# Supplementary Note: Single-Residue Variants of a 74-Residue Minibinder Against SixA

The target was the phosphohistidine phosphatase SixA from *Anaeromyxobacter*, an enzyme that removes phosphate groups from histidine residues; the sequence used may be one domain of it.

Target sequence: MELLLVRHAIAARTSSRGESADARRPLTAEGRRRMVRGARGLAALVAELDGVFPSPLVRAVETARIVADAYGLTPEEGLPALAPDRPPQEVIAWLCARRRDGTVALVGHEPHLSRLAALLVAGDPEPLFTFRKGGACLLTLDGTPRPGGARLRWLATAKVLRLLGAREAKG

The binder was a 74-residue minibinder.

Starting binder sequence: MLSLEDYDVELVSKSGRVYKVSSDSIKRVSDPRLRIVMESVRALSRVLIDVFEDSGEFEVEMFGKEYTVKIKRK

Predicted complex (target, then binder):
Amino acid sequence: MELLLVRHAIAARTSSRGESADARRPLTAEGRRRMVRGARGLAALVAELDGVFPSPLVRAVETARIVADAYGLTPEEGLPALAPDRPPQEVIAWLCARRRDGTVALVGHEPHLSRLAALLVAGDPEPLFTFRKGGACLLTLDGTPRPGGARLRWLATAKVLRLLGAREAKG
Amino acid sequence: MLSLEDYDVELVSKSGRVYKVSSDSIKRVSDPRLRIVMESVRALSRVLIDVFEDSGEFEVEMFGKEYTVKIKRK
């Protein structure tokens, strides 16, 4: 199977304190525009997705909608394992319980995504690289999802994805 | 379709070291972290040549190191 890891796009700041206010931070208008272009770039790198799963936080859900729209899909319901305060091992457990075939996109947060990627690629959650907002990486998982069982195919910043999305692919 | 074989792809470190990026040169790299960087660069470059056409640049950061990628048509 292949796994597309996406960091949510640029989100609004809040002056309110607390976990509820943070969870409700939406994308900025600029963040949405950039992510629409970035999602076209994702489609140039990954032709098909079988699903788009966000963390339950609003900024991840909104990013997942933009990504899913680029593929003619509806995003899936929020996946609690992608919340920034959860251990990345919960995502591996979820992958094991799901189908092994196809390509799924997971929309999450830093440092959770870089820890997840490191755990899958190197067997240890010490980050190998970091994601920029709206950036992504593609992993190939051979066999049952497990620590150290993945290969990194590529890592792209949001800027690189927008360069790819600027290509005039007229249908 | 444009083919990456028609392009020179170079990975330039912050210190100014230049690495050629091709399937052959990647096989010769002994540093496994650099090999991973070069594989990612090659994968992105294969698609970016359709955007750049003649030449272009982009940046990569991995393993705490920054690189500039330079792509130029032969």
């Amino acid at each position: 199977m292949e796994l597309l890891l996406v960091r949510h796009a640029i989100a609004a700041r809040t002056s309110s304190r607390g976990e509820s206010a943070d969870a409700r931070r939406p994308l900025t208008a600029e963040g949405r525009r950039r992510m629409v272009r970035g999602a076209r770039g994702l489609a140039a790198l990954v032709a098909e997705l079988d699903g788009v799963f966000p963390s339950p936080l609003v900024r991840a859900v909104e990013t997942a909608r933009i990504v899913a729209d680029a593929y003619g899909l509806t995003p899936e319901e929020g996946l609690p394992a992608l919340a920034p305060d959860r251990p990345p091992q919960e995502v591996i457990a979820w992958l094991c319980a799901r189908r092994r075939d196809g390509t799924v996109a997971l929309v999450g947060h830093e440092p959770h995504l870089s820890r997840l990627a490191a755990l899958l690629v190197a067997g240890d959650p010490e980050p190998l690289f970091t994601f920029r907002k709206g950036g992504a990486c593609l992993l190939t998982l051979d066999g049952t999802p497990r620590p150290g069982g993945a290969r990194l195919r590529w890592l792209a910043t949001a800027k690189v994805l927008r360069l790819l999305g600027a290509r005039e692919a007229k249908g | 379709m444009l083919s990456l074989e028609d392009y020179d792809v170079e990975l330039v470190s912050k210190s100014g070291r230049v690495y050629k990026v091709s399937s052959d040169s990647i096989k010769r790299v002994s540093d496994p972290r650099l090999r991973i960087v070069m594989e990612s660069v090659r994968a992105l470059s294969r698609v970016l040549i359709d955007v750049f056409e003649d030449s272009g640049e982009f940046e990569v950061e991995m393993f705490g190191k920054e690189y500039t990628v330079k792509i130029k048509r032969k």

In the starting design, helix 2 of the binder supplied most of the interface. Its S40, A43 and L44 lay against W154 of the target, and S40 also made a side-chain hydrogen bond to the backbone of L155. L44 reached L45 and A156 as well. Further along the helix, V47 met A44, L45 and L164, L48 met L164, and V51 sat among L163, L164 and R167. D50 formed a salt bridge with R167.

A second patch came from strand 3 and the loop after it. There F58 rested on V160, E61 paired with R132 in a salt bridge, and M62 touched F129 and L155. F63 packed on L128 and shared a backbone-to-backbone hydrogen bond with it.

Nothing here was tested at the bench: the structures and the effects on binding alike were computed by models. Each variant below was built from the working design, meaning the best design up to that point, and was compared with it.

## 1. Variant F52A

With F52A in place, the binder was predicted to underperform the working design, which stayed unchanged. F52 lies on helix 2 of the binder, at the margin of the interface, where its ring only grazed target L163. The model gave no reliable placement for the alanine variant, so its new contacts are unknown. Alanine is much smaller and has no ring, and the loss of that nonpolar surface near L163 may have contributed.

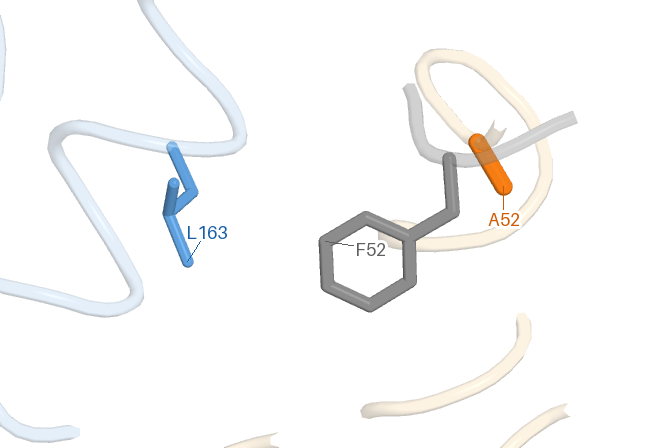
Close-up of F52A, with the variant laid onto the earlier design's pose; the old side chain is gray, the new one orange, and target residue L163 blue. These views use one predicted model apiece and draw its polar contacts as dashes; the discussion ignores those that don't recur across predictions.

## 2. Variant L44M

With L44M in place, the target was predicted to be engaged worse than by the working design, and L44 was kept. This helix 2 leucine filled a nonpolar spot against L45, W154 and A156 of the target. Methionine is also nonpolar, but longer and more flexible. The variant's pose was too uncertain to read contacts from; a plausible inference is that the compact leucine simply fits this pocket better.

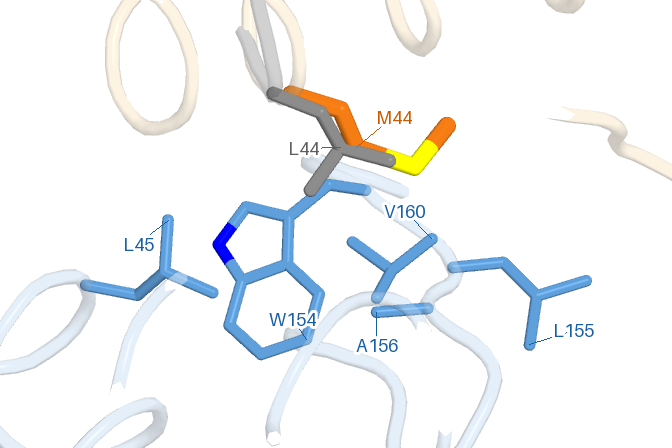
Close-up of L44M, with the variant laid onto the earlier design's pose and target residues L45, W154, L155, A156 and V160 drawn.

## 3. Variant A43V

The A43V variant was predicted to bind the target less tightly than the working design, so alanine remained. A43, on helix 2, placed its small methyl group against target W154. Valine keeps the nonpolar character but adds bulk. No dependable arrangement was modelled for it, so what became of the W154 contact cannot be said. The added size may have been hard to accommodate so close to the large tryptophan.

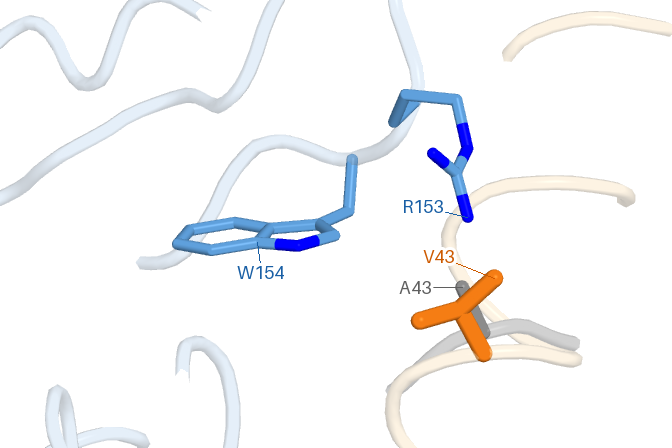
Close-up of A43V, with target residues R153 and W154 drawn.

## 4. Variant V51L

For this binder, V51L was predicted to hinder binding by a large margin, and the change was not carried forward. V51 sits near the end of helix 2, where it packed against L163, L164 and the side chain of R167. Leucine is equally nonpolar and only slightly larger. With the variant's position unresolved, the contacts do not account for so large a drop; one possibility is that this spot leaves little room beyond valine.

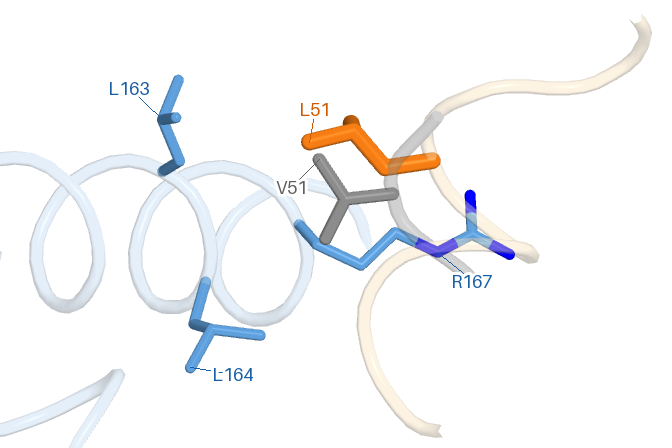
Close-up of V51L, with target residues L163, L164 and R167 drawn.

## 5. Variant S40V

Predicted affinity for the target following S40V, with the working design as reference, decreased, and serine was retained. S40 stands on helix 2, where it touched W154 and used its side chain to hydrogen-bond the backbone of target L155. Valine cannot form such a bond. Although the variant's own pose was not trustworthy, the loss of that polar link is a reasonable explanation for the weaker result.

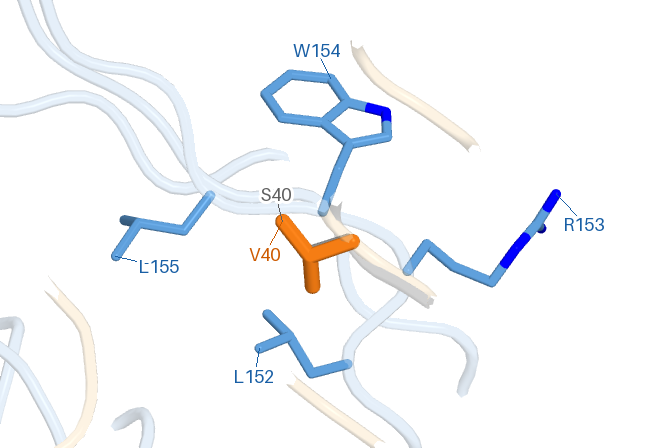
Close-up of S40V, with the variant laid onto the earlier design's pose and target residues L152, R153, W154 and L155 drawn.

## 6. Variant V51W

The V51W substitution was predicted to reduce affinity for the target, and V51 was kept again. This change placed a large aromatic ring where valine had contacted L163, L164 and R167. The model did not settle on a pose for it. Both larger nonpolar side chains tried here lost ground, which is consistent with limited space. Size alone is not the whole account, however, since leucine, the smaller of the two, fell further.

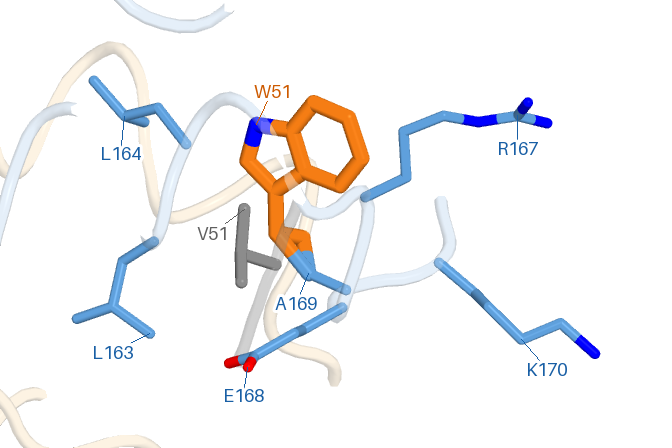
Close-up of V51W, with target residues L163, L164, R167, E168, A169 and K170 drawn.

## 7. Variant S40T

With S40T in place, the binder was predicted to underperform the working design, which therefore still carried serine. Threonine retains the hydroxyl group that S40 used to reach the L155 backbone, and adds a methyl group. Whether the hydrogen bond survived is unclear, because the modelled placement was unreliable. Valine and threonine both branch next to the backbone, whereas serine does not, and that shared shape may be unwelcome beside W154 and L155.

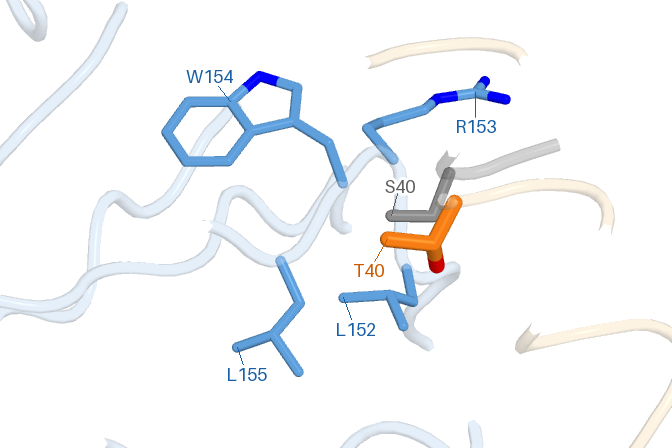
Close-up of S40T, with target residues L152, R153, W154 and L155 drawn.

## 8. Variant S40N

With S40N in place, the target was predicted to be engaged far better than by the working design, and the variant became the new working design. N40 kept a side-chain hydrogen bond to the backbone of L155 and now packed on L155 itself. In exchange, the contact of residue 40 with W154 and that of neighboring A43 with W154 were both lost. Asparagine's polar amide, longer than serine's hydroxyl and without a branch next to the backbone, probably suited this position by combining the hydrogen bond with closer contact to L155.

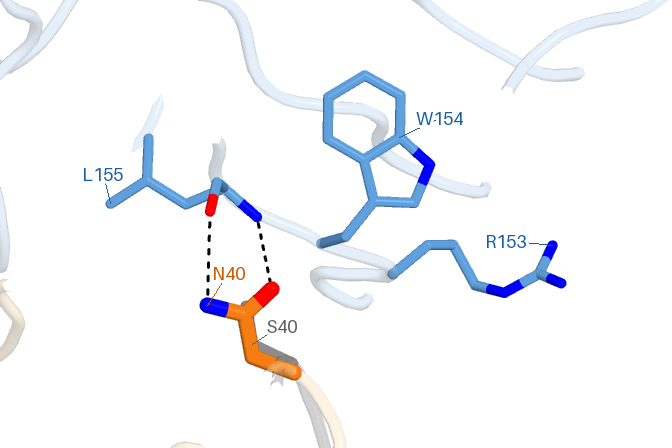
Close-up of S40N, with target residues R153, W154 and L155 drawn.

## 9. Variant D50R

The D50R variant was predicted to bind the target far less tightly than the working design, and D50 stayed. On helix 2, the aspartate's negative charge had been paired with target R167 in a salt bridge. Arginine reversed that charge, leaving two positive side chains near each other. The modelled variant did gain a backbone hydrogen bond from R50 to R167, and a salt bridge from the binder's E53 to the same residue. Neither appears to have made up for the lost pairing at position 50.

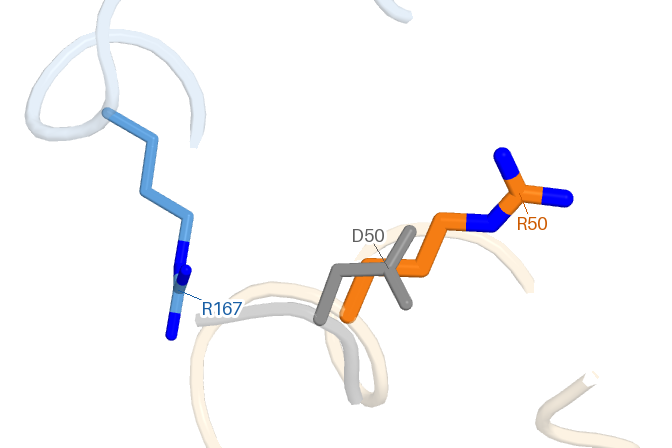
Close-up of D50R, with target residue R167 drawn.

## 10. Variant E59W

For this binder, E59W was predicted to hinder binding severely, and it was set aside. E59 is on strand 3 of the binder and made only slight contact with target V160. Tryptophan exchanges a charged side chain for a large, mostly nonpolar ring. Since the original residue contributed so little and the variant had no dependable pose, the contacts do not explain the size of the loss.

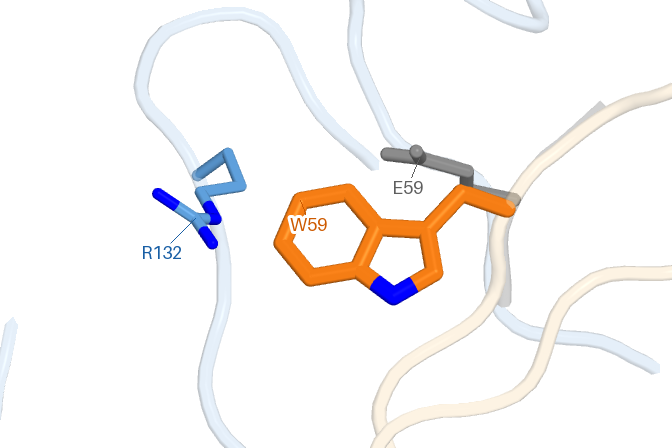
Close-up of E59W, with target residue R132 drawn.

## 11. Variant L48D

Predicted affinity for the target following L48D, with the working design as reference, decreased sharply, so leucine was kept. L48 is in the middle of the helix 2 contact surface, where it packed on target L163 and L164. Aspartate is shorter and negatively charged. No convincing pose emerged, but placing a charge against two leucines, without an opposite charge reported there, is a likely reason for the decline.

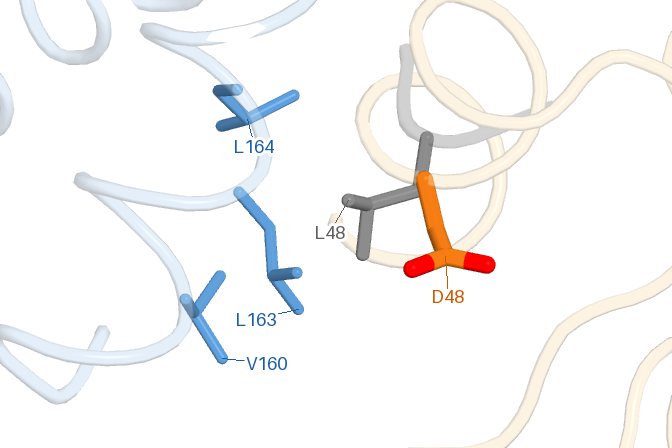
Close-up of L48D, with the variant laid onto the earlier design's pose and target residues V160, L163 and L164 drawn.

## 12. Variant E61A

The E61A substitution was predicted to reduce affinity for the target, and the glutamate was left in place. E61, on strand 3, held target R132 through a salt bridge. Alanine has no charge to offer, and A61 made only faint contact with L155. The loss of the charge pairing, with little gained in return, probably accounts for the weaker prediction.

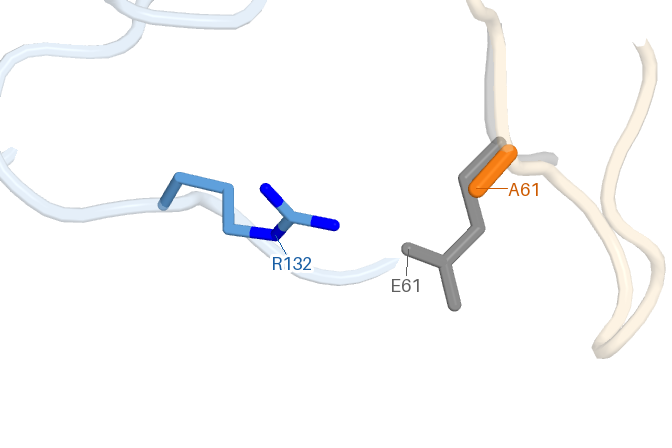
Close-up of E61A, with target residue R132 drawn.

## 13. Variant E66K

With E66K in place, the binder was predicted to outperform the working design, and the change was carried forward. E66 is on strand 4, at the fringe of the interface, where it had only brushed target R132. K66 showed no lasting contact with the target. Swapping a negative for a positive charge near an arginine would not be expected to help, so the contacts leave this gain unexplained.

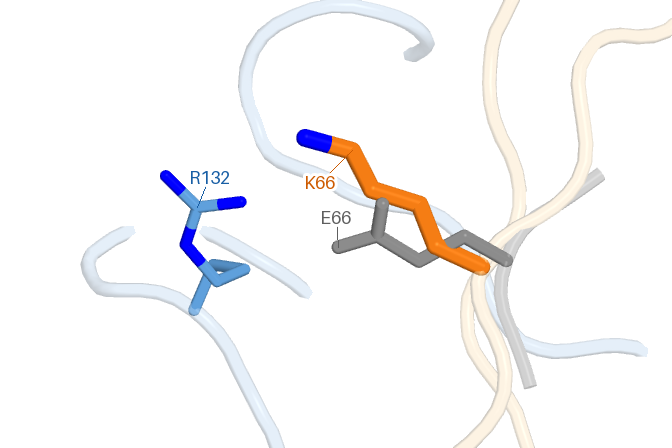
Close-up of E66K, with target residue R132 drawn.

## 14. Variant L44W

With L44W in place, the target was predicted to be engaged far worse than by the working design, and leucine was retained. By this stage L44 packed on L45, W154, A156 and V160 of the target. Tryptophan is nonpolar enough for such surroundings but much bulkier. Its pose could not be trusted, yet the result fits the idea, raised by methionine at the same position, that the pocket is shaped for leucine.

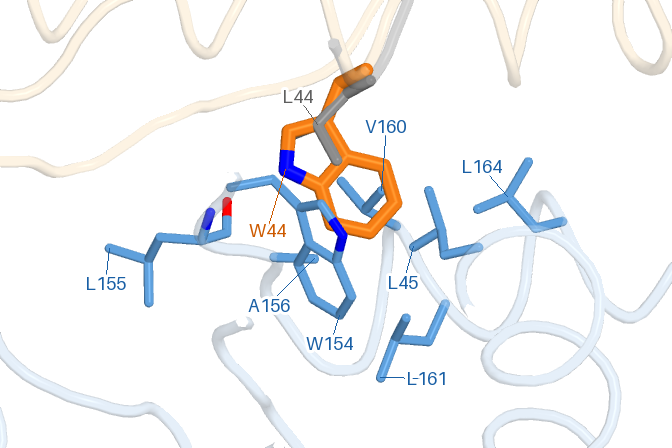
Close-up of L44W, with the variant laid onto the earlier design's pose and target residues L45, W154, L155, A156, V160, L161 and L164 drawn.

## 15. Variant V47P

The V47P variant was predicted to bind the target more tightly than the working design, which it replaced. V47, on helix 2, had packed on A44, L45 and L164. P47 kept only the contact with L164. Proline often disturbs helices because its backbone nitrogen has no hydrogen to donate, so the change carried an evident risk. Fewer contacts do not explain a better prediction, and the source of the gain remains open.

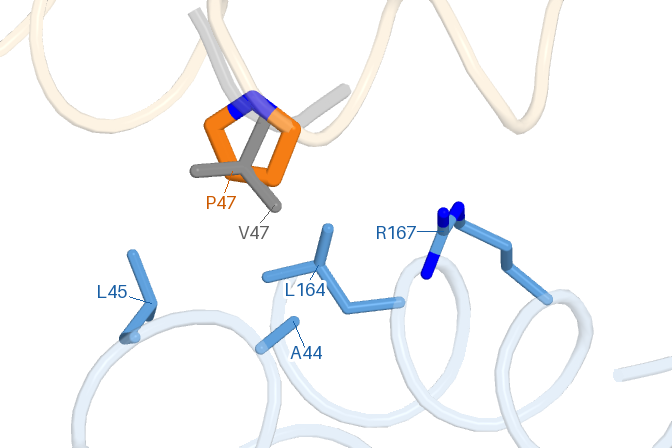
Close-up of V47P, with target residues A44, L45, L164 and R167 drawn.

## 16. Variant F58D

For this binder, F58D was predicted to hinder binding greatly, and F58 was kept. The strand 3 phenylalanine had packed on target V160. D58 made only marginal contact with T157, K159 and V160. Losses also appeared on helix 2, where N40 no longer packed on W154, and L44 let go of L45 and V160. Replacing a nonpolar ring with a small charged group beside a valine probably weakened this patch.

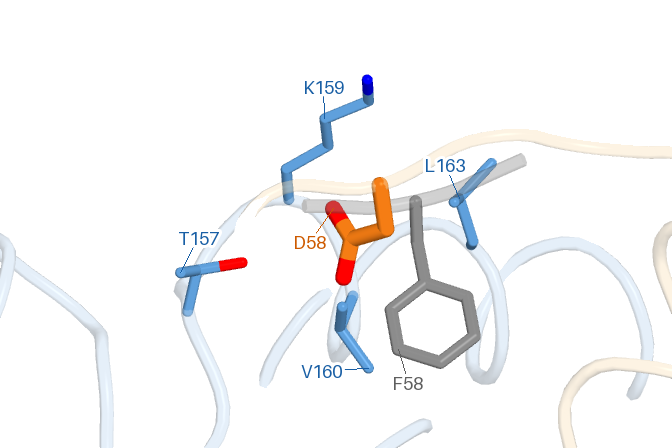
Close-up of F58D, with target residues T157, K159, V160 and L163 drawn.

## 17. Variant E61L

Predicted affinity for the target following E61L, with the working design as reference, was maintained, and with no gain to carry forward, E61 stayed. The salt bridge with R132 disappeared, and L61 only skimmed R132 and L155. Elsewhere, M62 gained packing on L155, K66 no longer sat close to the like-charged R132, and F63 lost its backbone hydrogen bond with L128. Leucine's larger nonpolar surface may have offset the missing charge pair in a way that alanine's could not.

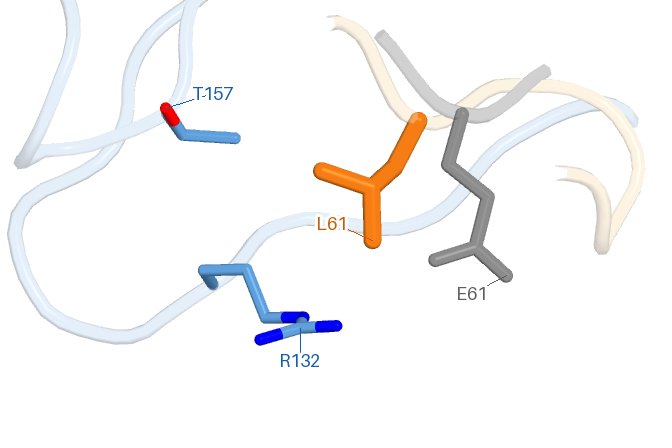
Close-up of E61L, with target residues R132 and T157 drawn.

## The Final Design

The best design overall was the one that combined S40N/E66K/V47P, and it was predicted to bind far better than the starting design.

Final binder sequence: MLSLEDYDVELVSKSGRVYKVSSDSIKRVSDPRLRIVMENVRALSRPLIDVFEDSGEFEVEMFGKKYTVKIKRK

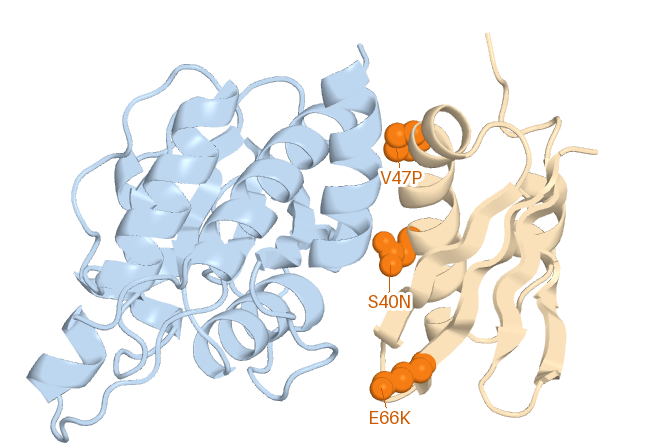
The whole final complex, with the target in pale blue, the binder in pale orange, and the side chains that differ from the starting design shown as orange spheres.

## What This Target Favors in a Binder

The predictions favor a binder helix with a mostly nonpolar face set against W154, A156, V160, L163 and L164 of the target. Position 44 calls for leucine, since both methionine and tryptophan did worse. Position 48 also needs a nonpolar side chain, and aspartate there was costly. Position 51 favored valine over leucine and tryptophan, position 43 favored alanine over valine, and F52 was better kept than cut back to alanine.

Polar groups paid off where they had a partner. At position 40, an unbranched side chain able to hydrogen-bond the L155 backbone was favored: asparagine came out ahead of serine, while valine and threonine fell behind. At position 50, a negative charge facing R167 was strongly preferred to a positive one.

On strand 3, F58 should remain aromatic and nonpolar rather than become charged, and tryptophan is best avoided at position 59. Position 61 is more tolerant: glutamate can pair with R132, leucine was predicted to do equally well, and alanine was too little. The gains from proline at 47 and lysine at 66 are worth keeping in this design, but the contacts do not explain them, so they are weak grounds for a general rule.